# Nanobody variants against an Actinomycetota ester cyclase

The target is an ester cyclase from Actinomycetota: MSFEGNEIRDLVHCLYAAIDRNDRATLEAVVSQRVVVEVGGGGPVGWHEWIGRLDEFFTAFPDGRHELDEVLVDGSHGVSRCRFVGTHTGPFRGIAPTGKPVSVAGIHIDRFQGDMLVTHRGQLDMHGLYQQLQGE

The starting nanobody, numbered sequentially along its chain: EVQLVESGGGLVQPGGSLTLSCAASGFSRSDYEMAWYRQAPGKKRELVAFILIYHITKYMDSVKGRFTISRDNAKNSVYLQMNSLRAEDTAVYYCAALETYQRDYSWGQGTLVTVSS

Folding the sequences together gives this model.
């Protein structure tokens, strides 16, 4: 399976659009069920734990989206510098809906094997998110 | 305004073939994903196949090897060639499109495919 920079960039955009829509069917089609996810601390998790986290974010921020400010491609890796933006209209980790807009910086490194995501690693500024929700 | 018009549905015997077509218009950009979804009575709408601008394709497992999605970017059209049809393929088939940076699919009205002897 060959892959080109345009193909990896296309896959990256497809991936984040599917995440933002909470589109399970598309995620099942483009993400390996053996995916390794490591965003933030706490060590790697698999598909089921990751889907749970996506559900949690979608519940809290149903209008949420990743704005991909930069996408760099190196071989099978896509590196995205992004902002997660949305409005806090559902419960999130013990915080009742605040109605507040959020903009949370992040960097992700996504490795594809062929046209399937196999590794999703990065950081999202969760401290900044909590600060924005708590009015501090 | 994006408009999607499906055609090619109908009644076909098991083992038969159909080609579905979807003509799209009203896009402000040429970089969009195209997909076919289907919905059988009493079931949730499910992805059948999608195709990205650079022709990466994905299929649900039950249609792999039998269905082929293709697109003609010059005509803003997407096609679903369905071969070796089975009774479980009976459904309303919907064309869907998503422009880059849009949040929601645009949907066609659907075309009915009935596989029955």
């Amino acid at each position: 399976m060959s892959f080109e920079g345009n193909e990896i960039r296309d896959l990256v955009h497809c991936l984040y659009a599917a995440i933002d829509r909470n589109d399970r069917a598309t995620l099942e089609a483009v993400v390996s069920q053996r995916v390794v996810v490591e965003v933030g601390g706490g060590g790697p998790v698999g598909w089921h734990e990751w889907i749970g986290r996506l559900d949690e974010f979608f519940t809290a921020f149903p209008d949420g989206r990743h704005e991909l400010d930069e996408v760099l491609v190196d071989g099978s890796h896509g590196v995205s510098r992004c902002r997660f933006v949305g409005t806090h209209t559902g419960p999130f980790r013990g915080i009742a809906p605040t109605g507040k807009p959020v903009s949370v910086a992040g960097i992700h490194i996504d490795r594809f094997q062929g046209d399937m995501l196999v590794t999703h690693r990065g950081q999202l500024d969760m401290h900044g998110l909590y600060q924005q929700l708590q009015g501090e | 305004e994006v408009q999607l018009v499906e055609s090619g549905g109908g009644l076909v015997q098991p083992g038969g073939s159909l080609t579905l077509s979807c003509a799209a218009s009203g896009f402000s950009r040429s970089d969009y994903e195209m997909a076919w979804y289907r919905q059988a009575p009493g079931k949730k709408r499910e992805l059948v196949a999608f195709i990205l601008i650079y022709h990466i394709t994905k299929y649900m497992d039950s249609v792999k090897g039998r269905f082929t999605i293709s697109r003609d970017n010059a005509k803003n059209s997407v096609y679903l060639q369905m071969n070796s049809l089975r009774a479980e393929d009976t459904a309303v088939y919907y064309c869907a499109a998503l422009e880059t940076y849009q949040r929601d699919y645009s949907w066609g009205q659907g075309t009915l495919v009935t596989v029955s002897s």

All structures and effects on binding come from a computational assessment of the interface, not from measurement.

1. What happens on changing the binder's threonine 100 to arginine, at a CDR3 position that only grazes target His13? Result: The change is predicted to strengthen binding greatly, and this mutant becomes the reference. Arg100 lies against target His13 and forms a salt bridge with target Asp10, so its reach and positive charge probably suit this helix. Elsewhere, the binder gains contacts with target Leu11, Asp20 and Arg21.

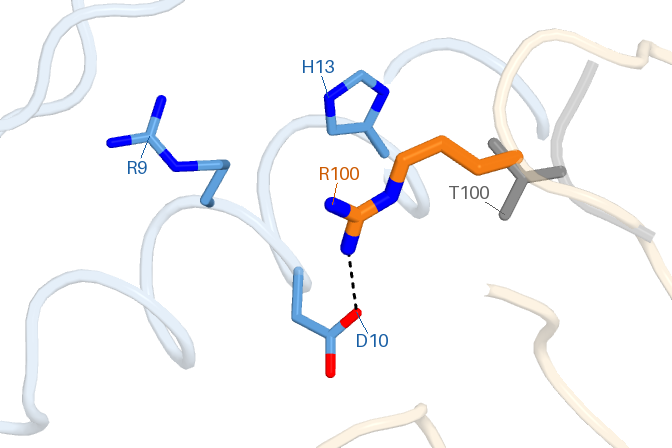
Threonine 100 to arginine, with the old side chain gray, the new one orange, and target Arg9, Asp10 and His13 blue. Only one of the repeated predictions is pictured each time, with dashes for its possible hydrogen bonds; the discussion ignores those that don't recur across predictions.

2. Binder Glu33 in CDR1 brushes target Cys14, Lys58 in CDR2 pairs with target Asp115, and Arg103 in CDR3 hydrogen-bonds to the target backbone. What if we change glutamate 33 to proline, lysine 58 to proline and arginine 103 to lysine? Result: Binding is predicted to weaken sharply, and no reliable pose emerges. Proline cannot keep the salt bridge and may distort the binder's backbone, but this mutant does not separate the changes.

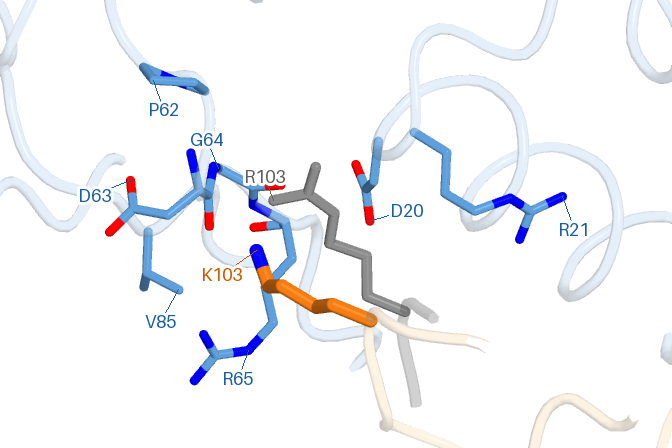
Arginine 103 to lysine, overlaid on the reference pose near target Asp20, Arg21 and Pro62 to Arg65.

3. Binder Asp104 in CDR3 has only a glancing contact with target Arg21. What follows from changing aspartate 104 to proline? Result: This is predicted to weaken binding severely, leaving the binder's placement uncertain. With so little contact to lose, the likely cause is proline's restriction of the loop backbone.

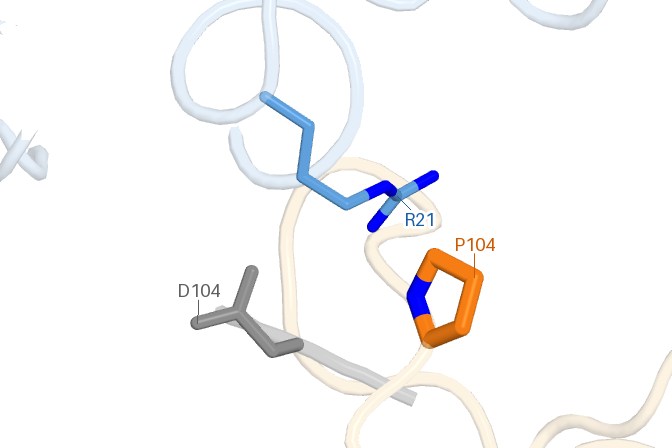
Aspartate 104 to proline, overlaid on the reference pose beside target Arg21.

4. Binder Arg100 meets target Asp10 and His13. How does changing arginine 100 to glutamate fare? Result: Reversing the charge is predicted to weaken binding greatly, and the complex cannot be modelled with confidence. An acid probably turns the attraction to target Asp10 into repulsion.

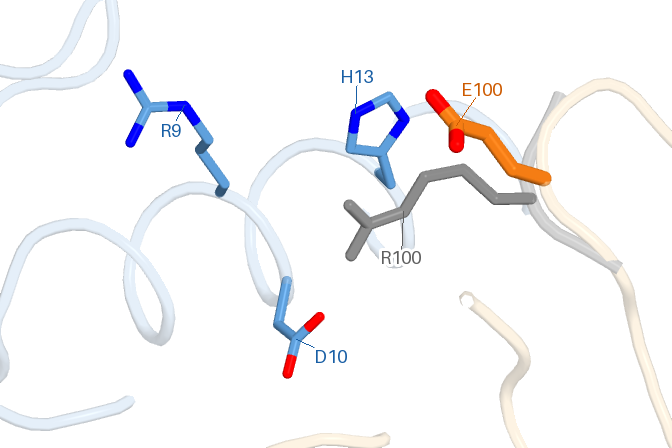
Arginine 100 to glutamate, with target Arg9, Asp10 and His13.

5. In CDR2, binder Ile56 nestles among target Phe3, Glu7, Leu11 and Asp115. What about isoleucine 56 to tryptophan? Result: The mutant is predicted to weaken binding substantially and has no dependable pose. The indole ring may be too bulky for the space that isoleucine fills.

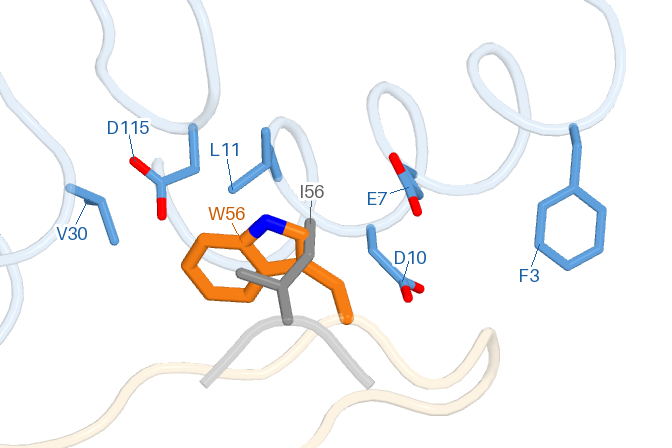
Isoleucine 56 to tryptophan, near target Phe3, Glu7, Leu11 and Asp115.

6. Binder Tyr101 in CDR3 rests against target His13. What does changing tyrosine 101 to glycine do? Result: It is predicted to strengthen binding, and Gly101 joins Arg100 in the reference. Glycine makes no consistent contact with the target here, so contacts do not explain the gain. Perhaps a smaller, more flexible residue lets the loop settle more easily.

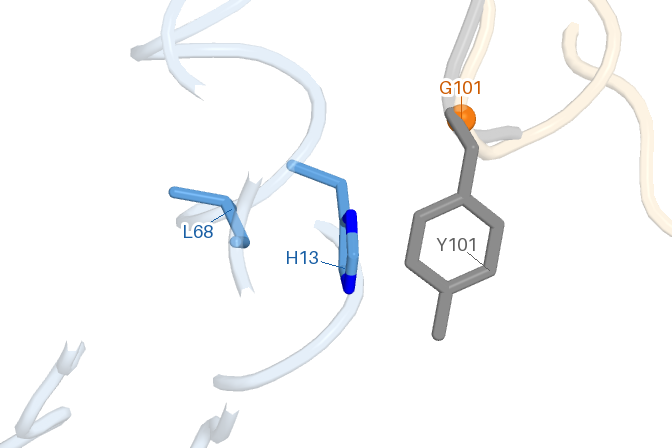
Tyrosine 101 to glycine, with target His13 and Leu68.

7. In the binder's CDR2, Phe50 covers target Cys14, Thr26, Ala29 and Val30, Leu52 meets target Asp10, Leu11 and Cys14, and Ile56 touches target Phe3, Glu7 and Leu11. What if we change phenylalanine 50 to tyrosine, leucine 52 to glutamine and isoleucine 56 to asparagine? Result: Together they are predicted to weaken binding markedly, with no trustworthy pose. All three put polar groups against a largely nonpolar helical surface, where burying them is probably costly, though their separate shares are unknown.

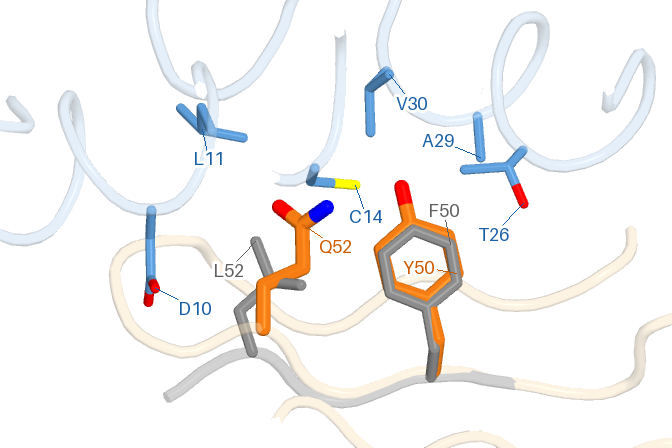
Phenylalanine 50 to tyrosine and leucine 52 to glutamine, overlaid on the reference pose near target Leu11, Cys14, Ala29 and Val30.

8. Binder Arg103 hydrogen-bonds to the backbone of target Asp20, Pro62, Asp63 and Gly64. What is the effect of arginine 103 to lysine alone? Result: Binding is predicted to stay about the same, and the reference keeps arginine. Lys103 loses contact with target Asp63 and Arg65 but retains the bonds to Asp20, Pro62 and Gly64. Either positively charged donor seems able to satisfy these backbone carbonyls, which points to the prolines as the trouble in mutant 2.

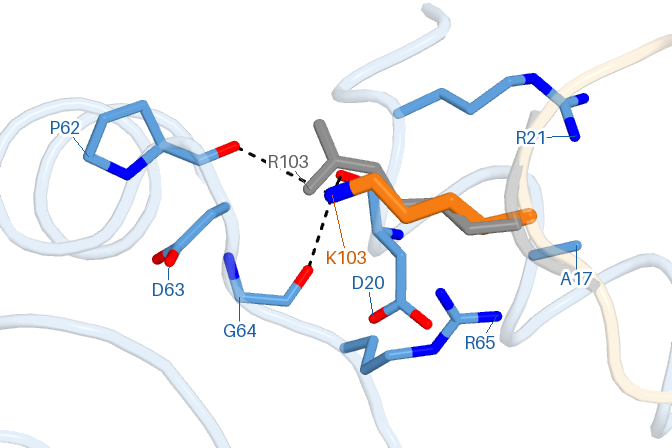
Arginine 103 to lysine, with target Asp20, Arg21 and Pro62 to Arg65.

9. Binder Tyr54 in CDR2 lies along target Asn6 and Asp10, Ile56 sits by target Phe3, Glu7 and Leu11, and Asp104 skims target Arg21. How do tyrosine 54 to arginine, isoleucine 56 to asparagine and aspartate 104 to tryptophan act together? Result: The combination is predicted to weaken binding greatly, and its pose is unresolved. Lost CDR2 packing against the target helix is plausible, but no single change can be blamed.

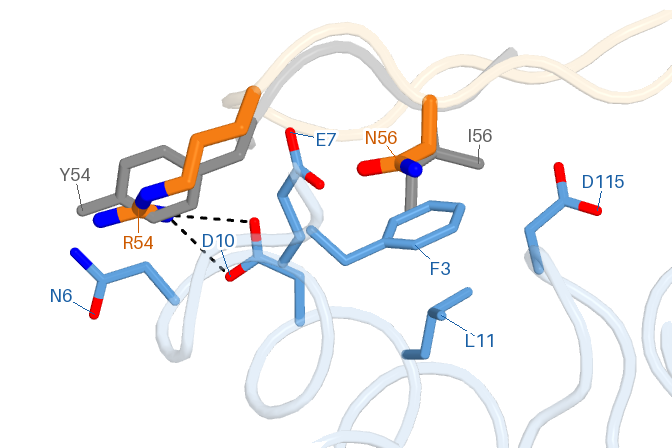
Tyrosine 54 to arginine and isoleucine 56 to asparagine, near target Asn6, Glu7, Asp10 and Leu11.

10. With binder Ile56 still against target Phe3, Glu7 and Leu11, what comes of isoleucine 56 to tyrosine? Result: Binding is predicted to weaken by a wide margin. Tyr56 keeps target Leu11 and hydrogen-bonds to target Asp115, but gives up Phe3 and Glu7. Binder Phe50 also loses target Thr26, and binder Leu52 loses target Leu11. A large ring apparently disturbs the neighbouring packing more than a new hydrogen bond can repay.

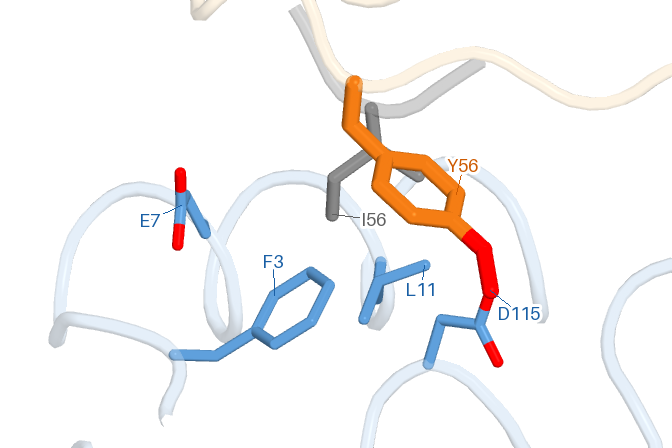
Isoleucine 56 to tyrosine, with target Phe3, Glu7, Leu11 and Asp115.

11. Binder Arg103 bonds to the target backbone at Asp20 and along the loop from Pro62 to Gly64. What about arginine 103 to leucine? Result: Leucine is predicted to weaken binding sharply. It touches only target Arg65, and the hydrogen bonds are gone. Unlike arginine and lysine, its side chain has nothing to donate to carbonyls, which likely explains the difference.

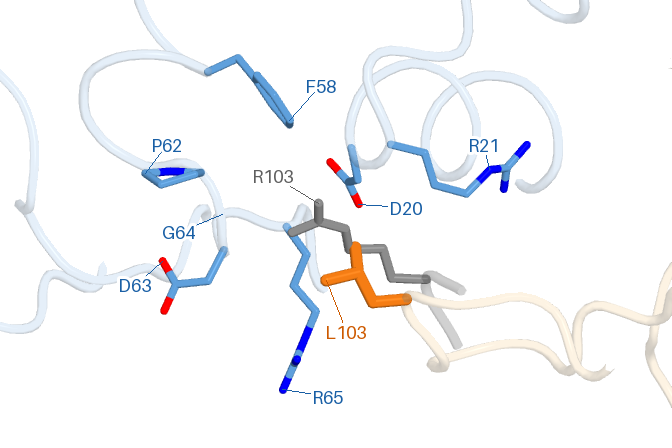
Arginine 103 to leucine, near target Asp20, Arg21 and Pro62 to Arg65.

12. Binder Glu33 and His55, the latter in CDR2, lightly touch target Cys14 and Asp10 respectively, while binder Arg103 holds the target backbone. What if we combine glutamate 33 to aspartate, histidine 55 to glycine and arginine 103 to lysine? Result: The set is predicted to strengthen binding, and all three changes enter the reference. Asp33 has no persistent contact, Gly55 still only grazes target Asp10, and Lys103 bonds as in mutant 8. These contacts leave the gain unexplained. Since lysine alone was neutral, one or both of the other changes may help, perhaps by easing the fit of the loops.

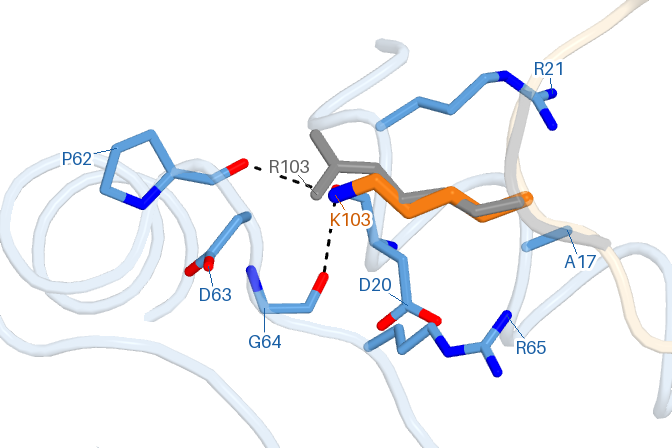
Arginine 103 to lysine, beside target Ala17, Asp20, Arg21 and Pro62 to Arg65.

13. Binder Asp104 hardly reaches target Arg21. What does aspartate 104 to tryptophan do by itself? Result: Predicted binding is essentially unchanged, and the reference stands. Trp104 leans on target Arg21, but this contact seems to add little.

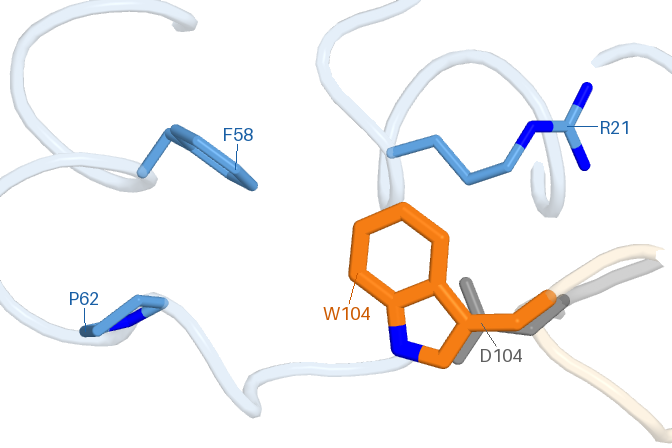
Aspartate 104 to tryptophan, with target Arg21, Phe58 and Pro62.

14. Binder Ile56 now touches target Glu7, Leu11 and Asp115, Lys58 bonds to target Asp115 and the Ala29 backbone, and the backbone of Gly101 hydrogen-bonds to target Arg65. What follows from isoleucine 56 to valine, lysine 58 to valine and glycine 101 to serine? Result: These changes are predicted to weaken binding severely, and no convincing pose is found. Losing the salt bridge to target Asp115 could be responsible, as could reduced packing or a less flexible CDR3.

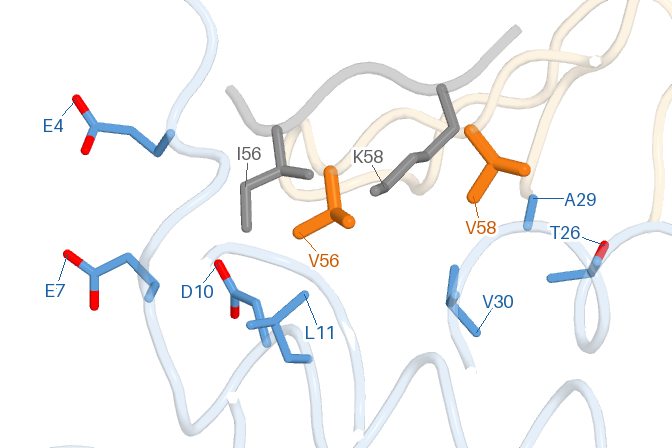
Lysine 58 to valine and isoleucine 56 to valine, near target Glu7, Leu11, Ala29 and Val30.

15. What happens with aspartate 104 to glutamate, where the binder just brushes target Arg21? Result: The change is predicted to leave binding much as it was, so it is not kept. The longer acid rests against target Arg21 without forming a salt bridge, again suggesting that this side chain matters little.

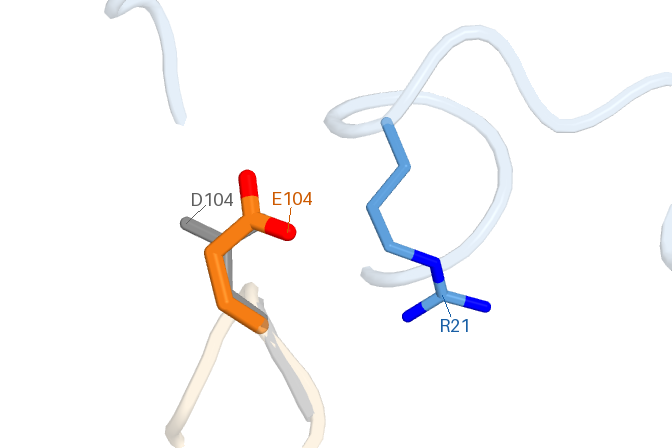
Aspartate 104 to glutamate, with target Arg21.

The best design overall is mutant 12, which carries Asp33, Gly55, Arg100, Gly101 and Lys103 and is predicted to bind far more strongly than the start: EVQLVESGGGLVQPGGSLTLSCAASGFSRSDYDMAWYRQAPGKKRELVAFILIYGITKYMDSVKGRFTISRDNAKNSVYLQMNSLRAEDTAVYYCAALERGQKDYSWGQGTLVTVSS

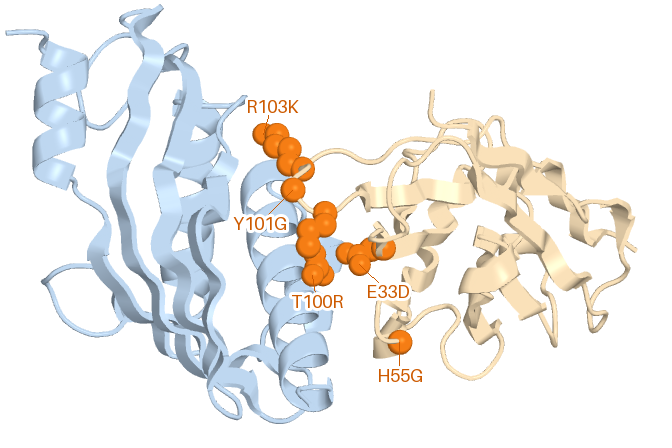
The final complex, with the target pale blue, the binder pale orange and the side chains that differ from the start as orange spheres.

What, then, does this target want from a binder? The predictions favor nonpolar CDR2 side chains, Phe50, Leu52 and Ile56, over the helical surface around target Leu11, Cys14 and Val30, with binder Tyr54 alongside. Around that patch they favor positive charges: Arg100 for target Asp10, lysine or arginine at 103 for the target's backbone carbonyls, and Lys58 for target Asp115. The evidence is firmest for binder positions 56, 100 and 103, since 50, 52, 54 and 58 change only in combination.

The predictions also prefer glycine to tyrosine at binder position 101, and accept aspartate, glutamate or tryptophan at 104. They disfavor large aromatic rings at 56, an acid at 100, leucine at 103, proline at 104, and making the binder's CDR2 patch broadly polar.